Designing a nanobody against a bacterial hydrogenase maturation protease

The starting design is a nanobody that lays its CDR1 and CDR3 loops across helices and neighbouring loops of a bacterial hydrogenase maturation protease. All structures and binding effects described here are predicted by computer, and none has been measured.

Target sequence: MILIIAYGNSLRRDDGAGLVLAEVLERVWKDRRLEVHLESVHQLTPELAETIAGEQVSAVVFVDTRVVDPGVDNLKVQTRPLPPPENPSASMGHHVSPEVLMAYARYLYHKTPPAWLVTAPGVDFDHGEGLSQVALHALSGVPDFLRSLPCDWPLGPSRE

Starting nanobody: QVQLVESGGGSVQAGGSLRLSCAASGSISIIEAMGWFRQAPGKEREGVAALDIATGETYYANSVKGRFTVSLDNAKNTVYLQMNSLKPEDTALYYCAAGLSVRNLSKEIVVWVYWGQGTQVTVSA

This is the structural model for those sequences.
Amino acid sequence: MILIIAYGNSLRRDDGAGLVLAEVLERVWKDRRLEVHLESVHQLTPELAETIAGEQVSAVVFVDTRVVDPGVDNLKVQTRPLPPPENPSASMGHHVSPEVLMAYARYLYHKTPPAWLVTAPGVDFDHGEGLSQVALHALSGVPDFLRSLPCDWPLGPSRE
Amino acid sequence: QVQLVESGGGSVQAGGSLRLSCAASGSISIIEAMGWFRQAPGKEREGVAALDIATGETYYANSVKGRFTVSLDNAKNTVYLQMNSLKPEDTALYYCAAGLSVRNLSKEIVVWVYWGQGTQVTVSA
């Protein structure tokens, strides 16, 4: 099973782009007959580490917005692998990040599923609903984004 | 998996008519919107017409209102674009697209994730 964890604030325009991207990914992967579960939250919380450690979880895909300057930056959906989990004790008191959650899953639950971060570009973070044209255009590229990766990603050998 | 195949493009004199067809196949039950887009040489791709599959509501670009009509044949899983009173500025590569509707708080956002290969429409003066 692919676990998608999407986070962001839809009341801040493009800060909700990751939530929309995750629903698109979920539907496209289900159309490919993959087993998928989507967790959509306003912000990451420590209890998600137990979900990550579930017996059925074969890969974790975190989905967020990336702040970009459209004049100079890449305006496409991007992904990167998350590094191997680190010791969580040094960073636990301030902020819950994907890396911190993967460290919790390793040290508290003895599970280290492969993990990736996927980001949509965002240019508008004012208060309000709706996505910018930059974000919407990038989201229409999900089939091309998936085609650029190994056909079994995120479950396959791209775990390096 | 969703596949879209356009047909019906061609050459026509100004004032003429064409009907484009887009046949959808595969896992079409996931599709919530169908639309037509076009791209003229040297220009950005633009939306032309769209149809909400559940409600039948239609939407048009201002440049084509009253001249173009989008419709759906559910039995054939085919969307049509009837183009009347064609102008030289309607010359473009026309694309069919299929979209997913995603709720973003109080708004429904259509994300156009499936695209056809396009069909050429050429309107001579």

Numbering runs sequentially along each chain, without an antibody scheme. Near CDR1 the interface is largely polar: binder Glu32 forms a salt bridge with target Arg27, and binder Ser27 hydrogen-bonds to target Asp31. CDR3 covers a hydrophobic surface that includes target Val20, Val24, Leu131 and Leu139, and hydrogen-bonds to target Ser10 and Glu129. Each candidate makes substitutions in the incumbent, the best nanobody so far, and is compared with it.

What does Val102Ile do, where the binder's valine rests against target Val20 and Glu23? The candidate ranks about the same, and the incumbent stays. Isoleucine keeps those contacts and also reaches target Val24, so there seems to be room for an extra carbon but little reward for it.

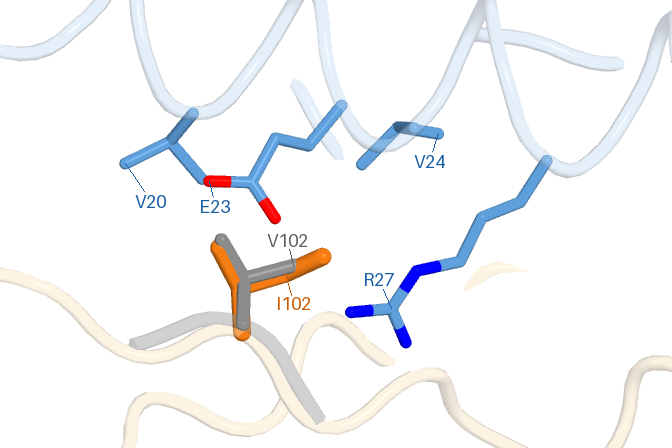
Val102Ile beside target Val20, Glu23, Val24 and Arg27, with the old side chain gray, the new one orange and target residues blue. Here and below, any dashes link polar atoms that lie close in one sampled model; a bond that most other predictions lack is treated as absent in the text.

How do Ile109Met and Val111Asn fare together? Binder Ile109 lies against target Leu131, and Val111 against target Val24 and Leu139. The result is a large predicted loss, and the nanobody can no longer be placed reliably. A polar amide on a hydrophobic patch is a plausible cause, though the methionine may share the blame.

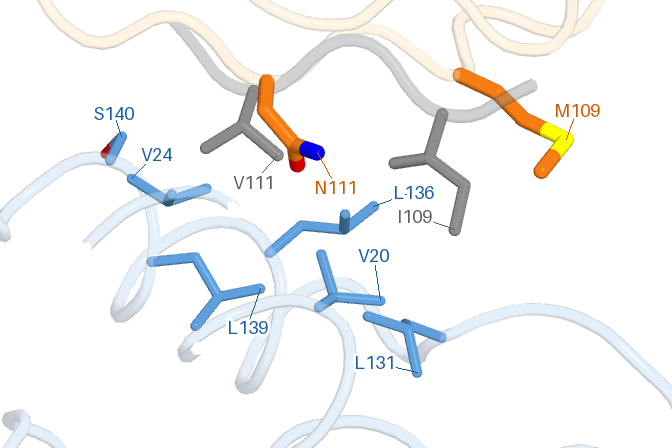
Val111Asn and Ile109Met, laid onto the earlier design's pose, near target Val20, Val24, Leu131 and Leu139.

What about Ile109Val with Trp112Tyr? The binder's isoleucine meets target Leu131, while its tryptophan only grazes target Ser140. The modelled interaction is essentially unchanged, and neither substitution is kept. Valine trades Leu131 for faint contact with target Val20 and Leu136, and tyrosine grazes the same serine. Both preserve the character of the side chain, which may be why they are tolerated.

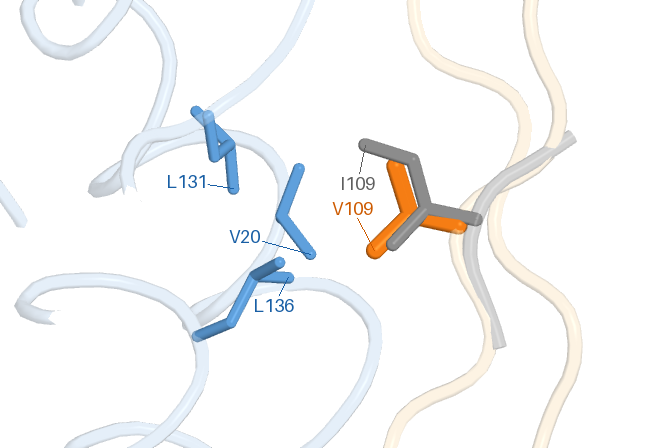
Ile109Val with target Val20, Leu131 and Leu136.

What follows from combining Ile30Thr, Ser101His and Asn104Trp? Binder Ile30 touches target Asp31, the backbone of Ser101 bonds to target Arg27, and Asn104 hydrogen-bonds to target Ser10 while touching Val20. This candidate ranks far worse. Threonine makes only slight contact, histidine keeps the backbone bond, and tryptophan spreads over a patch including target Ser10, Gly16, Val20 and Leu131. Elsewhere, binder Leu100 leaves target Val24, binder Val113 leaves target Pro143, and binder Ser106 loses its backbone bond to target Glu129. The bulky ring may displace CDR3, but its effect is not isolated.

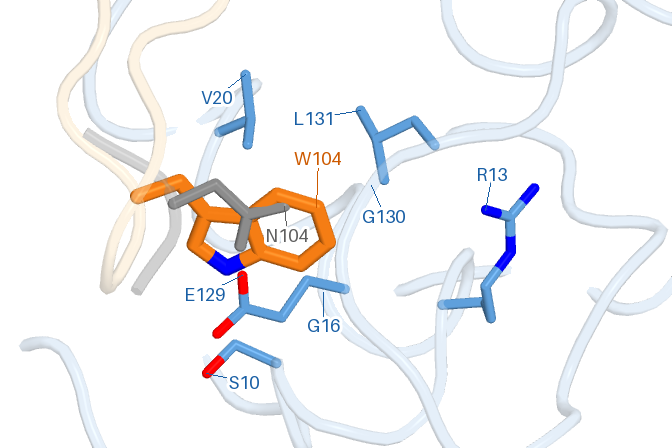
Asn104Trp among target Ser10, Arg13, Gly16, Val20, Glu129, Gly130 and Leu131.

How does Ser101Gly do alone, at a serine that bonds to target Arg27 through its backbone? It is expected to be a much weaker binder. That bond survives, but the loop's contacts shift: binder Arg103 comes near the like-charged target Arg27, binder Asn104 loses its bond to target Ser10, and binder Leu105 leaves target Leu11 and Glu129. Glycine's flexibility probably lets the loop settle differently.

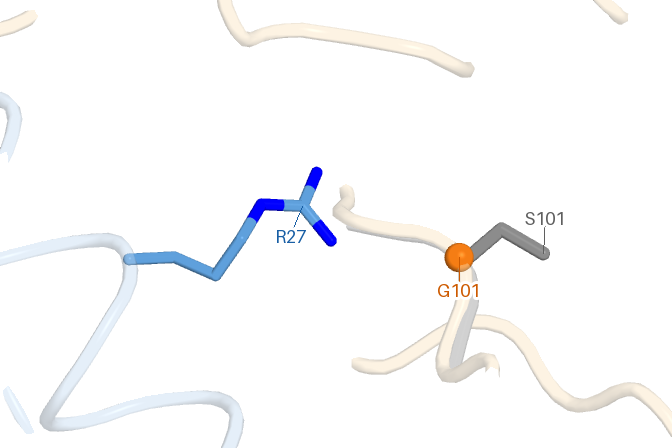
Ser101Gly next to target Arg27.

What happens with Leu105Asn, Ile109Met and Trp112Asn? The binder's leucine nestles against target Ser10, Leu11 and Glu129, its isoleucine meets target Leu131, and its tryptophan skims target Ser140. The modelled interaction gets much weaker. Binder Asn105 hydrogen-bonds to target Glu129, Met109 retains the isoleucine's contact, and Asn112 makes a backbone bond to target Ser140, while binder Asn104 loses its bond to target Ser10. The new polar contacts apparently cannot make up for removing large hydrophobic side chains.

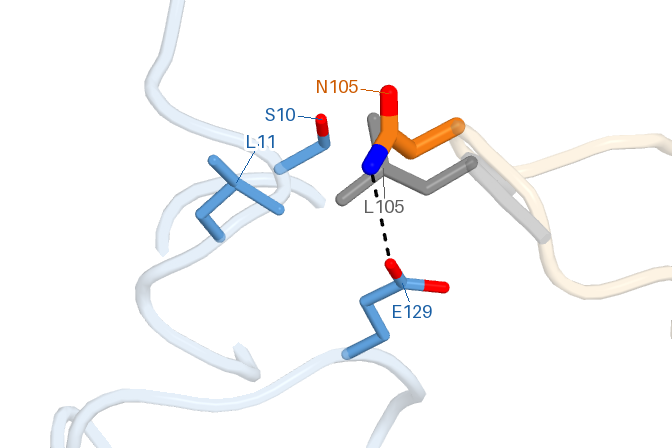
Leu105Asn with target Ser10, Leu11 and Glu129.

Where does Ile30Leu with Trp112Ser rank, replacing residues that touch target Asp31 and brush target Ser140? It ranks far worse. Leucine still meets target Asp31 and serine lightly touches target Ser140 and Pro143, but binder Leu100 and Val113 lose target Val24 and Pro143, respectively. Since tyrosine was tolerated at 112, an aromatic ring there may support the loop's shape, although this pair cannot prove it.

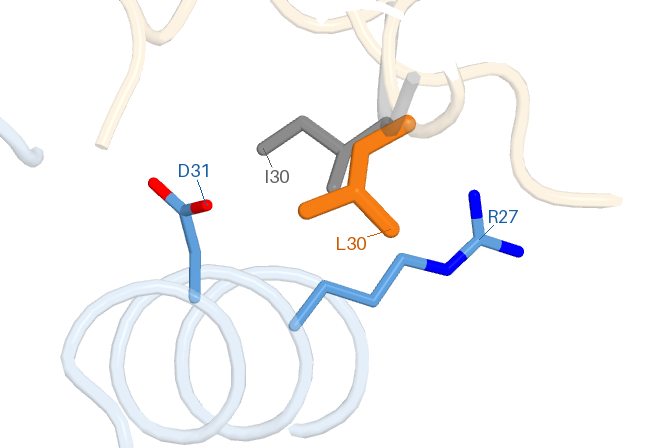
Ile30Leu near target Arg27 and Asp31.

What is the effect of Ser106Tyr, where the serine hydrogen-bonds to target Glu129 through both backbone and side chain? A large predicted loss follows. Tyrosine leans on the glutamate without making either bond, and binder Leu100 and Leu105 slip from target Val24 and Ser10, respectively. A small hydroxyl side chain seems to suit this carboxylate, whereas tyrosine probably holds its hydroxyl too far out.

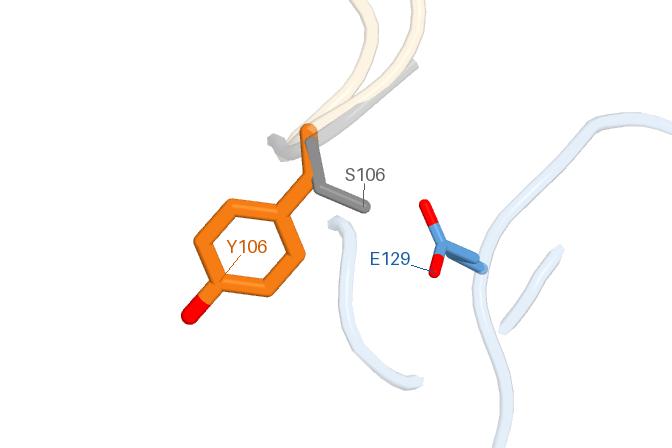
Ser106Tyr beside target Glu129.

What does Glu32Met do at the binder's salt bridge with target Arg27? The candidate is expected to be a far weaker binder. No dependable bound arrangement emerges, so its contacts cannot be read. Methionine is similar in length but uncharged, which suggests that the charge pair helps anchor the nanobody.

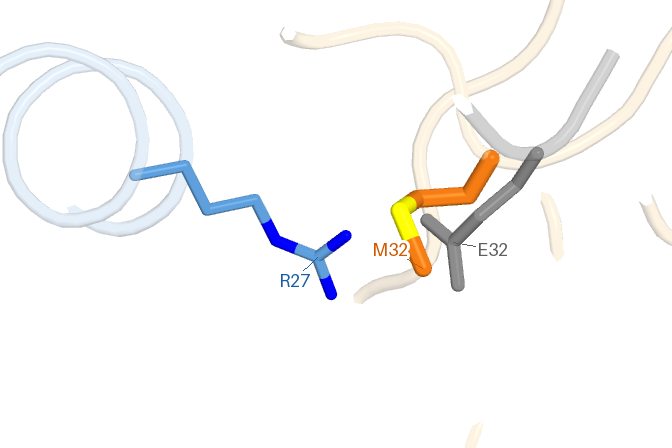
Glu32Met with target Arg27.

How do Ser101Gln, Val102Lys and Trp112Ser perform as a set? The original residues bond through the backbone to target Arg27, touch target Val20 and Glu23, and skim target Ser140, respectively. The set ranks far worse, and its position on the target is uncertain. Lysine's charge near target Val20 and Arg27 could be costly, as could the missing aromatic ring, but no contacts are available to decide.

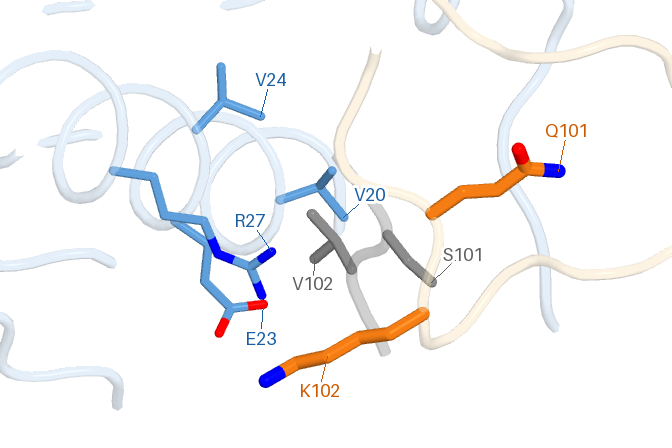
Val102Lys and Ser101Gln, laid onto the earlier design's pose, with target Val20, Glu23, Val24 and Arg27.

What comes of Ile30Val, Asn104Leu and Trp112Tyr? The binder's isoleucine touches target Asp31, its asparagine meets target Ser10 and Val20, and its tryptophan brushes target Ser140. This is a predicted gain, and all three substitutions enter the new incumbent. Leucine gives up the hydrogen bond but fits against target Ser10, Gly16, Leu19, Val20 and Leu131. Binder Val30 and Tyr112 make only glancing contact, and Val113 leaves target Pro143. Filling a mostly nonpolar hollow without tryptophan's bulk is a likely explanation, though the gain belongs to the trio.

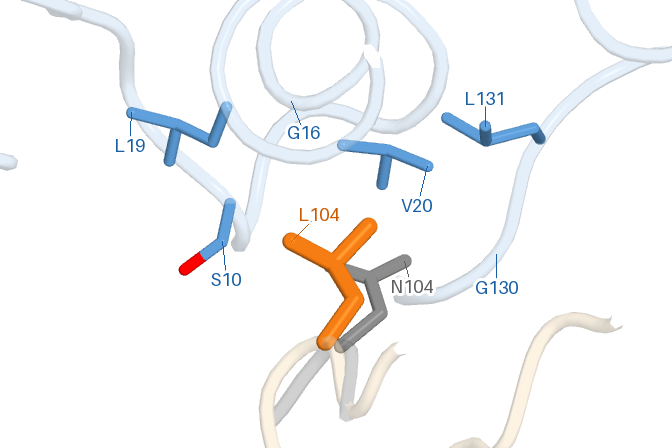
Asn104Leu among target Ser10, Gly16, Leu19, Val20, Gly130 and Leu131.

How does Glu32Asp fare, shortening the side chain that pairs with target Arg27? The modelled interaction gets stronger, and Asp32 is carried forward. The salt bridge remains, so the contacts alone do not explain the gain. A shorter acid may sacrifice less freedom of movement on pairing, while keeping the charge that methionine lacked.

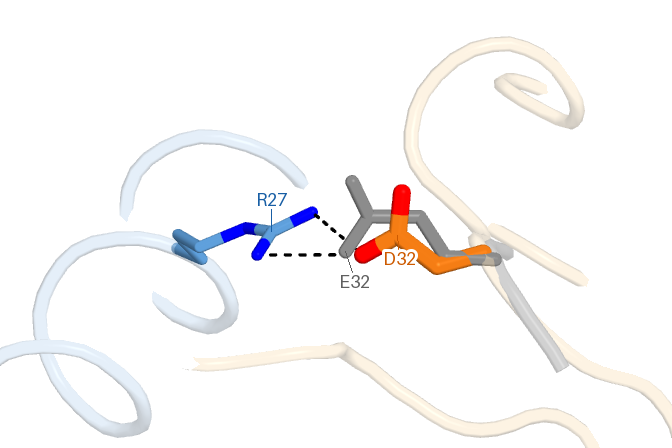
Glu32Asp next to target Arg27.

What about Ser106Ile, at the serine hydrogen-bonded to target Glu129? It ranks worse than the incumbent. The backbone bond persists, and binder Leu105 and Lys107 add their own to the same glutamate, but the side-chain bond is gone. Binder Leu104 also withdraws from target Ser10, Gly16 and Leu19. As with tyrosine, a larger residue seems to disturb an arrangement that serine holds in place.

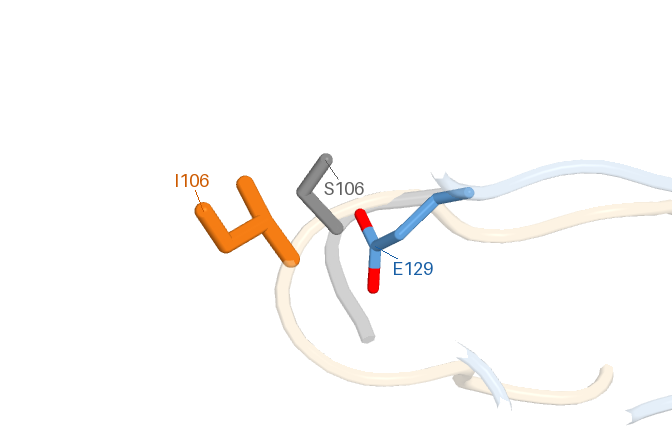
Ser106Ile beside target Glu129.

What happens when Leu104Val joins Tyr114Lys? The binder's leucine occupies the hollow around target Leu19, and its tyrosine hydrogen-bonds to target Asp31. The predicted loss is large. Valine reaches only target Val20, lysine finds no lasting partner, and binder Val113 shifts from target Val28 to Pro143. Valine is probably too short for the hollow, but either substitution could account for the result.

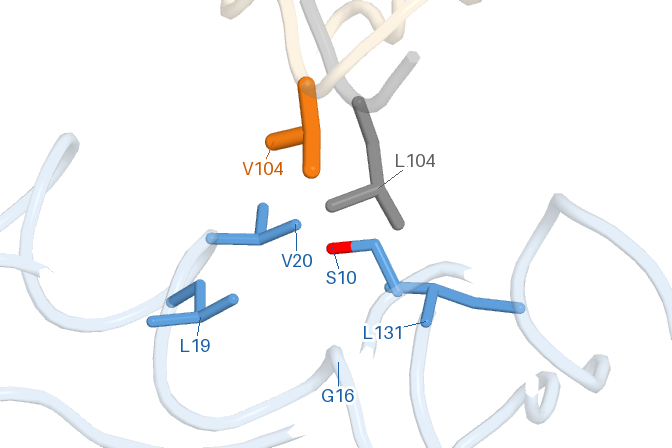
Leu104Val with target Ser10, Gly16, Leu19, Val20 and Leu131.

How do Val30Leu and Val113Leu do together? In the incumbent, binder Val30 makes a backbone bond to target Arg27, and Val113 touches target Val28. The candidate is expected to be a stronger binder and becomes the incumbent. Binder Leu30 lies along target Arg27, Val28 and Asp31, while Leu113 reaches target Val24, Ser140 and Pro143. Binder Ser29 gains hydrogen bonds to target Arg27 and Asp31 as binder Ser101 and Tyr114 lose theirs. The longer side chains plausibly cover the helices more fully. Leu30 also appeared in the poorly ranked pair with Trp112Ser, so suspicion there leans toward the serine.

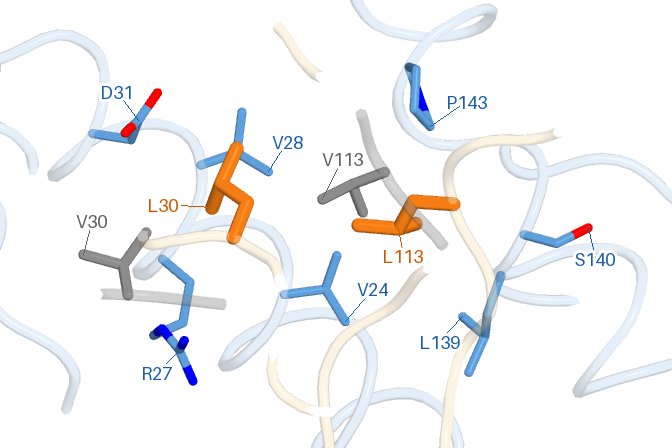
Val113Leu and Val30Leu with target Val24, Arg27, Val28, Asp31, Ser140 and Pro143.

What results from Val102Ile with Leu105Gly? The binder's valine contacts target Val20 and Glu23, and its leucine target Ser10, Leu11 and Glu129. The ranking hardly moves, and the incumbent stays. Isoleucine again adds target Val24, while glycine only brushes target Ser10 and Glu129. The leucine may matter less than its contacts suggest, or the isoleucine may offset its removal.

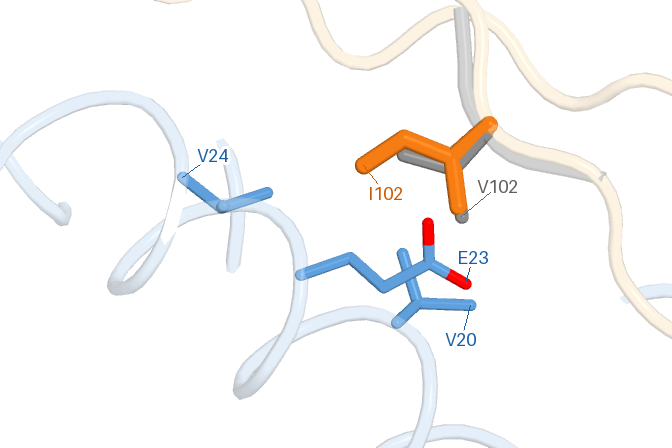
Val102Ile near target Val20, Glu23 and Val24.

The best design overall carries Ile30Leu, Glu32Asp, Asn104Leu, Trp112Tyr and Val113Leu relative to the start. It ranks far better than the starting nanobody, and its interface is predicted with confidence.

Final nanobody: QVQLVESGGGSVQAGGSLRLSCAASGSISLIDAMGWFRQAPGKEREGVAALDIATGETYYANSVKGRFTVSLDNAKNTVYLQMNSLKPEDTALYYCAAGLSVRLLSKEIVVYLYWGQGTQVTVSA

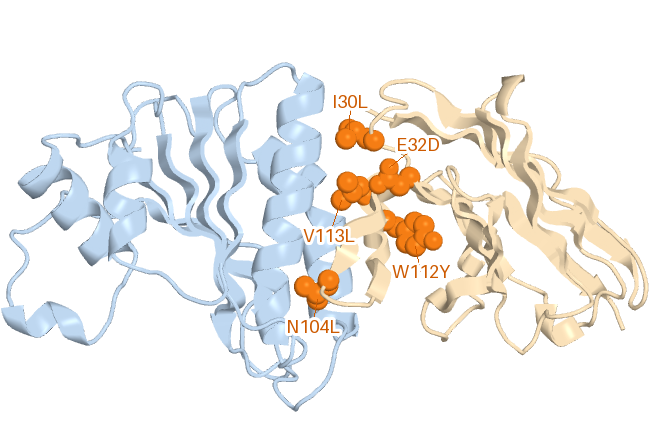
The whole final complex, with the target pale blue, the binder pale orange and side chains that differ from the start as orange spheres.

The predictions favor a binder that covers this target's hydrophobic surface between two polar anchors. One is an acid at binder position 32, preferably aspartate, facing target Arg27. The other is serine at 106, hydrogen-bonded to target Glu129. Single substitutions support both choices, as well as keeping serine over glycine at 101.

Evidence from combined substitutions favors leucine at binder position 104, in the hollow by target Leu19 and Val20, and leucines at 30 and 113 along the helices. It also supports keeping valine at 111, an aliphatic residue at 109 and aromatic rings at 112 and 114. Position 102 accepts valine or isoleucine. The predictions argue against removing the charge at 32, enlarging 106 or loosening the loop at 101. Less certainly, they disfavor tryptophan or valine at 104, asparagine at 111, small polar residues at 112, and lysine at 102 or 114.